# Side-chain substitutions in a minibinder against an Aeromonas DUF4124 protein

The target was a DUF4124 domain-containing protein from Aeromonas.

Target sequence: MAVLLLGLLFQTVQATDCTYRKDSLGNTRYQCDDGKSGTLRKDSLGNVRDSQSGTTWRKESLGNVRSSEGTTYRKDSLGNVRVSRPSTGDTVTWRKDSLGNLRSSDGTTCRTNSLGQVRCDGPSTPPALLGQ

Starting binder: DFEIRQRRTEDGSTVRLSVTITFSDEDDLEDNRLELQPILDEAEAAFAAAAPSAGSGARARLRLQSFTSRSASLRFEAQ

Structure prediction before any mutation:
């Protein structure tokens, strides 16, 4: 009992691995080494719900996405994605340039090398909706 | 047909968070694109929670890799 409490005070951990697997129903089940587990459940409309947090990501018309936490991902006709997070008040616009590089309005830039690896430098991550 | 691994390490003044996503092909990636968002959100939140230990000048590095058949990986790194 006491040993487990000491382990929780310092999470200077080697690694915490999570494995995600798609099941036969099209849901994504996950298991992590720290005991966290859940299911990303996908419905017939393509909406996703995480059983662990209760958070949902819902598709709206025109391919936009909204989370139950209020985050919105809006795609424009050029394929740019605007991400608005009400928890921080931030709005970040992501775009893909003619060379396939990704760039955000907060100064994040991402480059793709010849192996298809995308490497970003900056404060944020590209949204999943930003792509081809 | 995919496997996703998430790993976090911290050493001194550097915080690294790696997420490796492997798909069987490009169609599998596209079919699961929305499922990536919760994974990316969790990774970004975990990195943000750790970044103060790396100082205010920390830079995030994200590595996302897509191939015709195999893999994507994400790596967040503060310097």
């Amino acid at each position: 009992m006491a040993v487990l409490l000491l382990g929780l005070l310092f999470q200077t951990v080697q690694a915490t691995d999570c494995t995600y697997r798609k099941d036969s129903l099209g849901n994504t089940r996950y298991q992590c080494d720290d005991g966290k587990s859940g299911t990303l459940r996908k419905d017939s409309l393509g909406n996703v719900r995480d059983s662990q947090s209760g958070t949902t990501w819902r598709k709206e018309s025109l391919g936009n996405v909204r989370s139950s936490e209020g985050t919105t991902y809006r795609k424009d006709s050029l394929g740019n994605v605007r991400v608005s997070r009400p928890s921080t008040g931030d709005t970040v616009t992501w775009r893909k340039d003619s060379l396939g590089n990704l760039r955000s309005s907060d100064g994040t830039t991402c480059r793709t090398n010849s192996l298809g690896q995308v490497r970003c430098d900056g404060p944020s991550t590209p949204p999943a909706l930003l792509g081809q | 047909d995919f496997e996703i691994r998430q790993r976090r390490t911290e050493d001194g003044s550097t915080v690294r968070l790696s997420v490796t996503i492997t798909f069987s092909d490009e169609d599998d990636l596209e079919d699961n694109r929305l499922e990536l968002q919760p994974i990316l959100d969790e990774a970004e939140a975990a990195f943000a929670a750790a970044a103060p230990s790396a100082g205010s000048g920390a830079r995030a590095r994200l590595r996302l890799q897509s191939f015709t058949s195999r893999s994507a990986s994400l790596r967040f790194e503060a310097q």

All structures and effects on binding were predicted by computer, not measured.

## 1. A43N + Q65E + S66Q

Binder A43 had no steady target contact, Q65 lay against target Q117, and S66 formed a backbone hydrogen bond with target G116. Predicted affinity fell sharply versus the running best, here the starting binder. No reliable pose emerged. Asparagine suits helices poorly, so N43 may have unsettled the binder's helix.

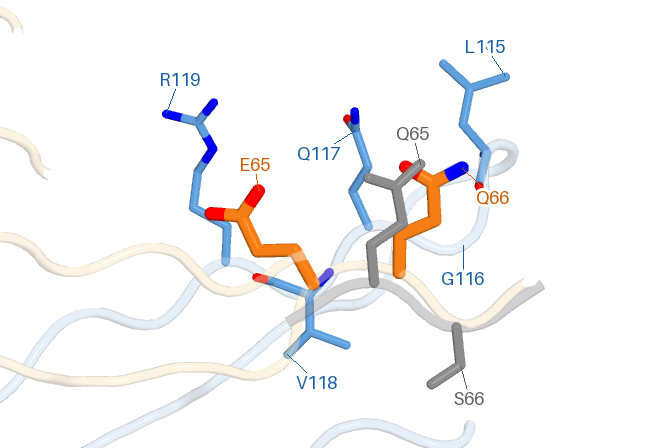
Q65E + S66Q overlaid on the earlier pose near target G116 and Q117, with old side chains gray, new ones orange and target residues blue. Each close-up shows one of several predicted models, with close polar atoms joined by dashes; a bond that most other predictions lack is treated as absent in the text.

## 2. D1Y + Q6M

Binder D1 grazed target K22, while Q6 packed against target C18 and paired with its backbone. The substitutions were predicted to make the binder neither tighter nor looser. Y1 grazed target R21, and M6 formed backbone bonds with target D17 and C18. Such strand pairing can accommodate different side chains. Neither substitution was kept.

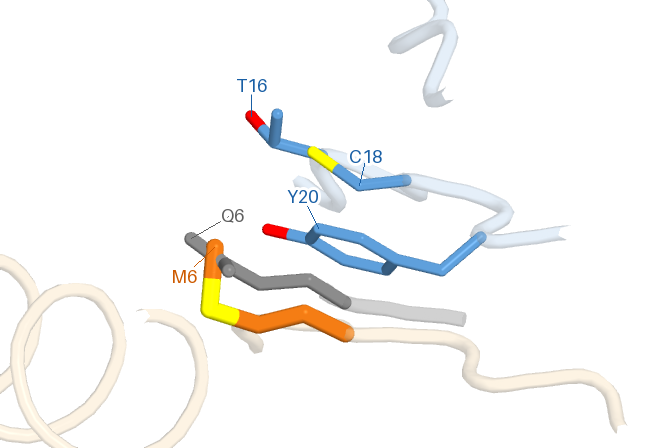
Q6M beside target T16, C18 and Y20.

## 3. Q6S + L29R + Q65E

Binder Q6 met target C18, Q65 met target Q117, and L29 had no lasting contact. The model suggested that affinity stayed about where it was. S6 retained the backbone bond to C18, E65 paired with the backbone of target V118, and R29 found no steady partner. Side-chain packing at 6 and 65 therefore seemed dispensable. The running best was unchanged.

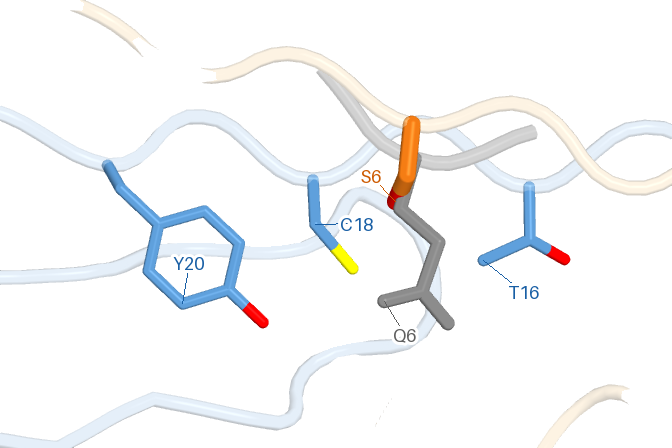
Q6S near target T16, C18 and Y20.

## 4. R5A + R61F + S66H

Binder R5 brushed target C18, R61 sat near the like-charged target R119, and S66 bonded to the backbone of target G116. When these substitutions entered the running best, predicted binding declined steeply. The complex could not be placed confidently. Any relief of charge repulsion was apparently outweighed, but the contacts did not show by what.

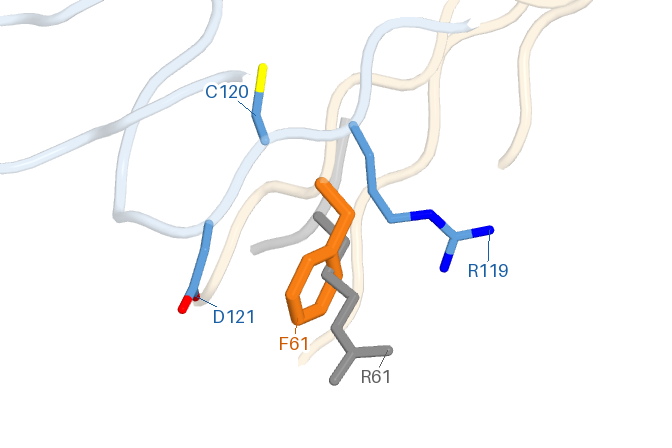
R61F overlaid on the earlier pose beside target R119, C120 and D121.

## 5. F67P

Binder F67, in the third strand, barely reached target G116. The variant was predicted to bind far less favorably than the running best and had no dependable pose. Proline lacks an amide hydrogen and restricts the backbone, so it probably distorted the strand that paired with target G116–C120.

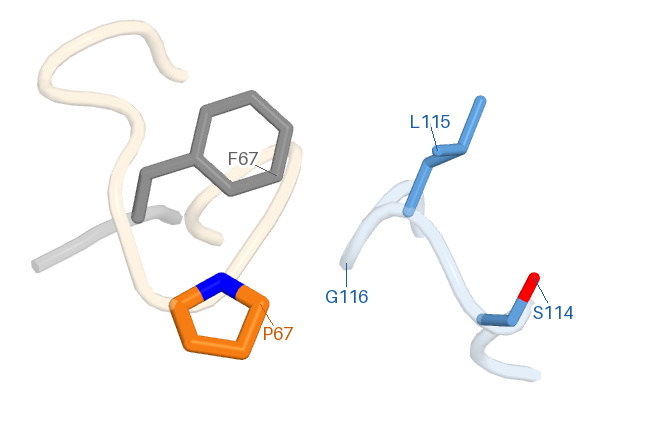
F67P overlaid on the earlier pose near target S114, L115 and G116.

## 6. E35D + P38L + Q65L

Binder E35 packed against target V48 and formed a salt bridge with target K42. Binder P38 rested on target L40 and W57, and Q65 on target Q117. Predicted affinity diminished versus the running best, and the pose was uncertain. Aspartate may have fallen short of K42, or leucine may have crowded W57.

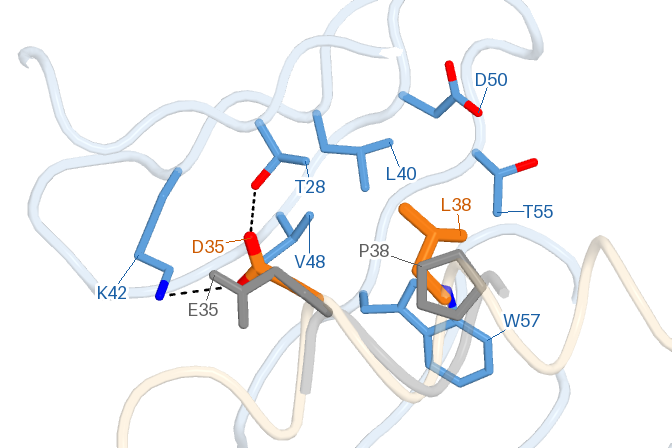
E35D + P38L near target L40, K42, V48 and W57.

## 7. Q37I + F67R

Binder Q37 packed against target W57, Y73 and A128, hydrogen bonding to Y73 and the A128 backbone. Binder F67 skimmed target G116. The pair was expected to make the binder looser than the running best. No trustworthy pose resulted. Isoleucine cannot supply glutamine's side-chain hydrogen bonds, although R67 could also have contributed.

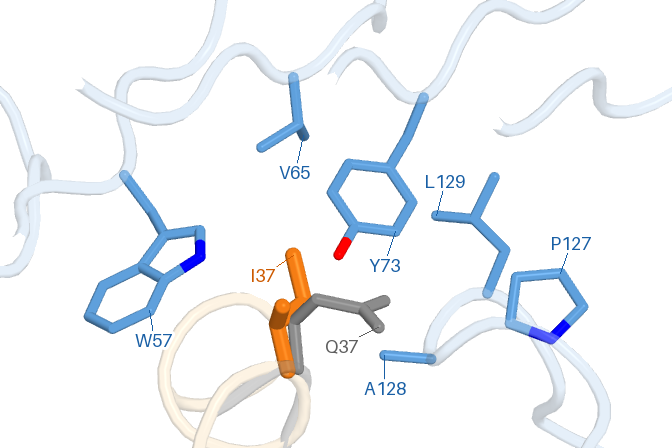
Q37I among target W57, Y73 and A128.

## 8. I4Q + R33S + E44Y

Binder I4 packed and paired with target Y20, and R33 hydrogen bonded to the backbone of target A128. Binder E44 formed a salt bridge with target R85 and a hydrogen bond with target T125. The model suggested lower affinity than before and left the pose unresolved. The variant gave up a hydrophobic side chain, a long hydrogen-bond donor and a negative charge, any of which might have mattered.

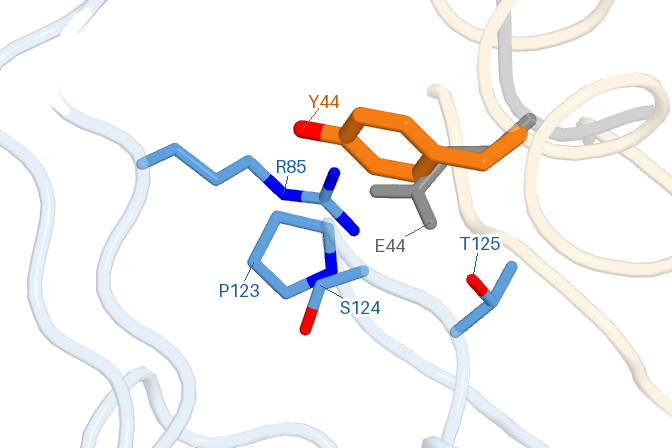
E44Y beside target R85, S124 and T125.

## 9. F2N + I39F + R61M

Binder F2 lay against target K22 and T28, I39 against target Y20, and R61 near target R119. With these substitutions in the running best, predicted binding declined greatly. No convincing complex formed. Losing the ring at position 2 or crowding Y20 from position 39 were both plausible causes.

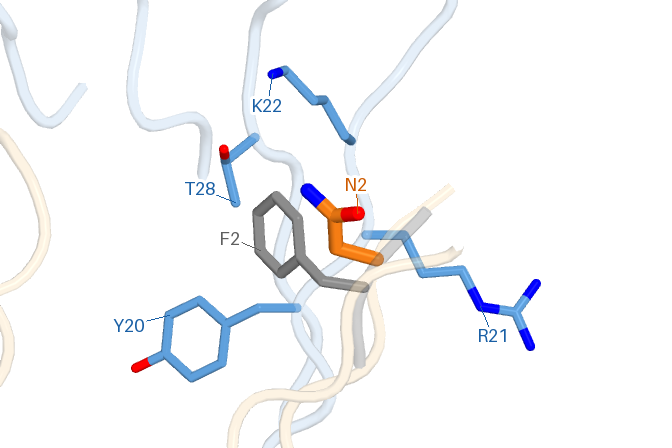
F2N overlaid on the earlier pose near target K22 and T28.

## 10. F2W + E10Y + Q37L

Binder F2 covered target K22 and T28, E10 grazed target V13, and Q37 bonded to target Y73 and A128. The variant was predicted to bind less favorably than the running best, without a secure pose. Leucine, like isoleucine, could not replace the polar bonds of Q37, though the two new rings might also have fitted poorly.

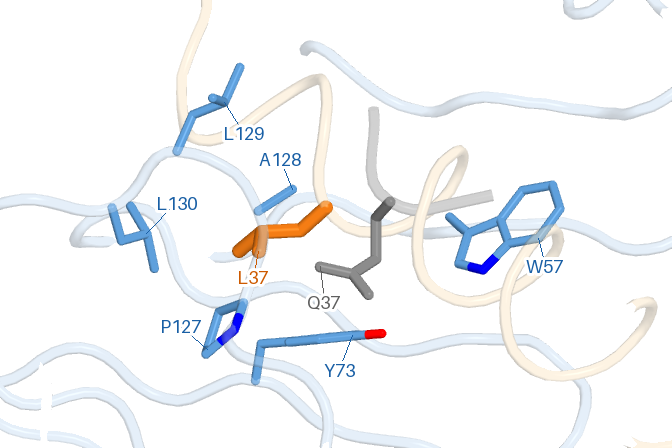
Q37L near target W57, Y73 and A128.

## 11. L34G + Q37R

Binder L34 nestled among target V48, W57, K59 and V65, with Q37 nearby against target W57 and Y73. Predicted affinity dropped far below that of the running best, and the binder's placement was unreliable. Glycine probably emptied a hydrophobic contact and loosened the helix, while arginine may have been too long for the Q37 site.

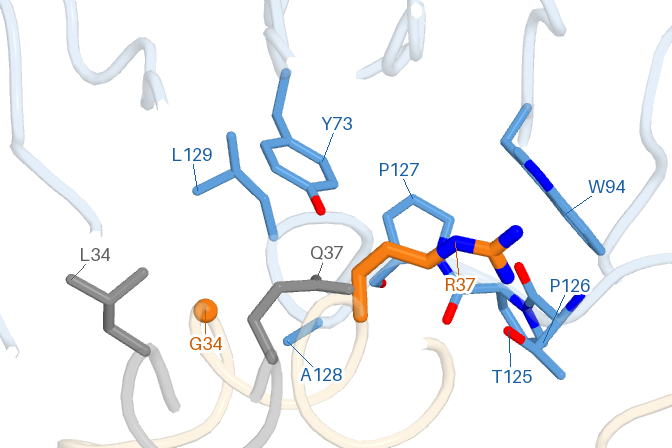
L34G + Q37R overlaid on the earlier pose near target Y73, P127, A128 and L129.

## 12. E10V

Binder E10, in the first strand, only brushed target V13. E10V was predicted to make the binder tighter, and the variant became the running best. V10 formed a backbone bond with target Q14, binder D11 packed against target V13, and binder F2 gained a backbone bond with target K22. Valine favors strands and may have stabilized this longer pairing, despite some contacts lost along the binder's helix.

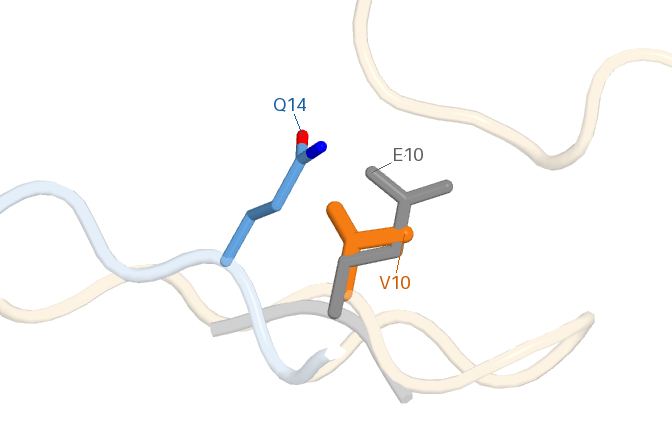
E10V beside target Q14, with the old binder overlaid on the new pose.

## 13. P38A + D41E

In the running best, binder P38 touched target W57, while D41 hydrogen bonded to target Y73 and formed a salt bridge with target R85. The model suggested much higher affinity than before, and both substitutions were carried forward. A38 still touched W57. E41 kept both polar interactions and added packing against W57 and R85, while binder L34 and E35 regained contact with target W57 and V48, respectively. Removing proline probably regularized the helix, and glutamate offered more reach, but their contributions were not separated.

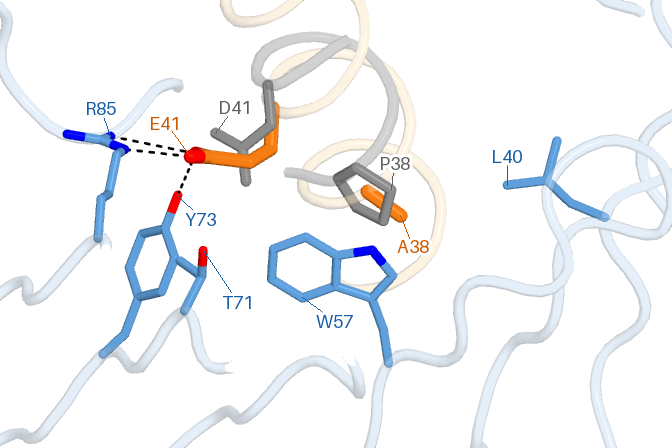
P38A + D41E near target W57, Y73 and R85.

## 14. R33L

Binder R33 now hydrogen bonded to the backbone of target L129. When R33L was introduced, predicted binding declined sharply. L33 packed against target K59, A128, L129 and Q132, but the pose shifted, and binder L36 and L40 lost contact with L129. Nonpolar packing apparently could not replace arginine's hold on the target's tail.

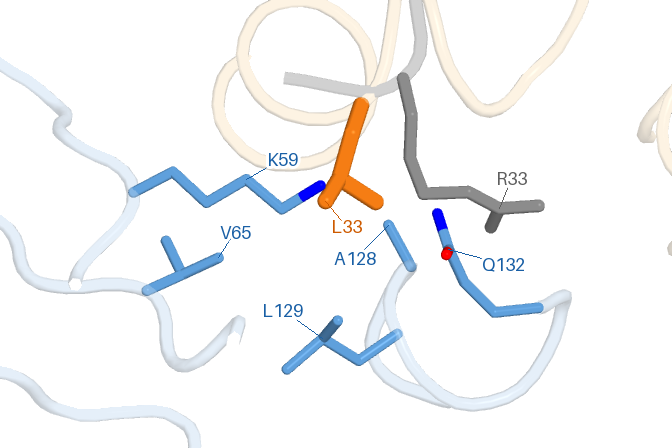
R33L among target K59, A128, L129 and Q132.

## 15. T9V + L64A + S66Q

Binder T9 packed against target A15. By this stage, binder L64 only skimmed target Q117–R119, and S66 target Q117. The variant was predicted to bind more favorably and became the running best. All three new residues touched the target only lightly. Elsewhere, binder E35 formed a salt bridge with target K22, Q37 bonded to target Y73, and L74 met target A128. The benefit may have been indirect, perhaps through valine's preference for strands. S66Q, also present in variant 1, was evidently acceptable in this setting.

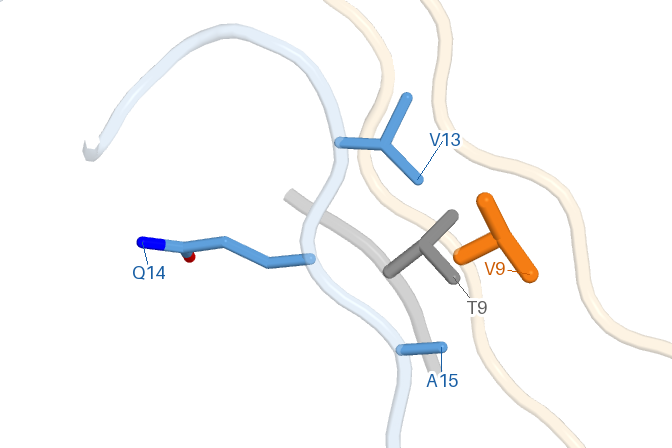
T9V beside target V13, Q14 and A15.

## 16. F2S + F67I

Binder F2 packed against target K22 and T28 and paired with the K22 backbone. Binder F67 now rested on target L129 and Q132. Predicted affinity diminished greatly versus the running best, with no credible pose. Removing both rings probably cost packing at two separate sites.

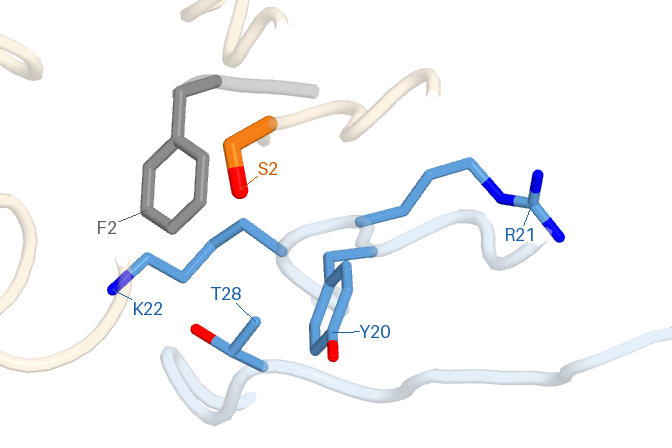
F2S overlaid on the earlier pose near target K22 and T28.

## What the target wanted from a binder

Variant 15 was the overall best, carrying T9V, E10V, P38A, D41E, L64A and S66Q. Its interface was confidently modelled, and its predicted binding far exceeded that of the starting binder.

Final binder: DFEIRQRRVVDGSTVRLSVTITFSDEDDLEDNRLELQAILEEAEAAFAAAAPSAGSGARARLRAQQFTSRSASLRFEAQ

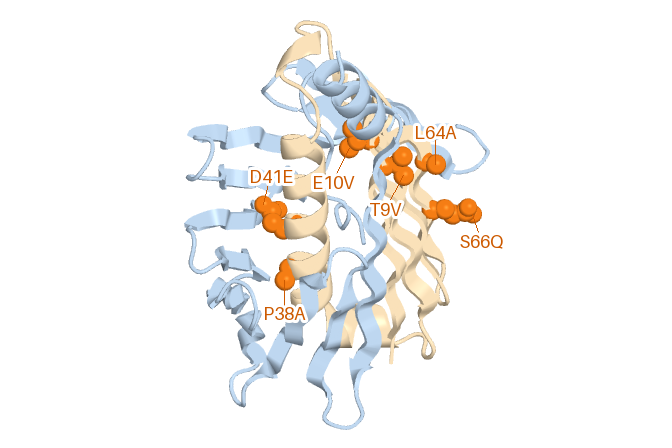
The final complex, with the target pale blue, the binder pale orange and substituted side chains as orange spheres.

The predictions favored a binder strand paired with target Q14–K22, with valine at binder position 10 and latitude at 6. Along the binder's helix, they favored hydrophobic L34 and small A38 against target W57, polar Q37 against target Y73, and glutamates at 35 and 41 facing target K22, K42 and R85. Binder R33 held the backbone of the target's tail, ultimately at Q132, while binder L40, F67 and L74 packed against that tail.

The clearest things to avoid were proline at binder position 67 and leucine at 33. Every variant replacing binder F2 or Q37 also had weaker predicted binding, although each carried other substitutions, so the case for keeping them was less direct.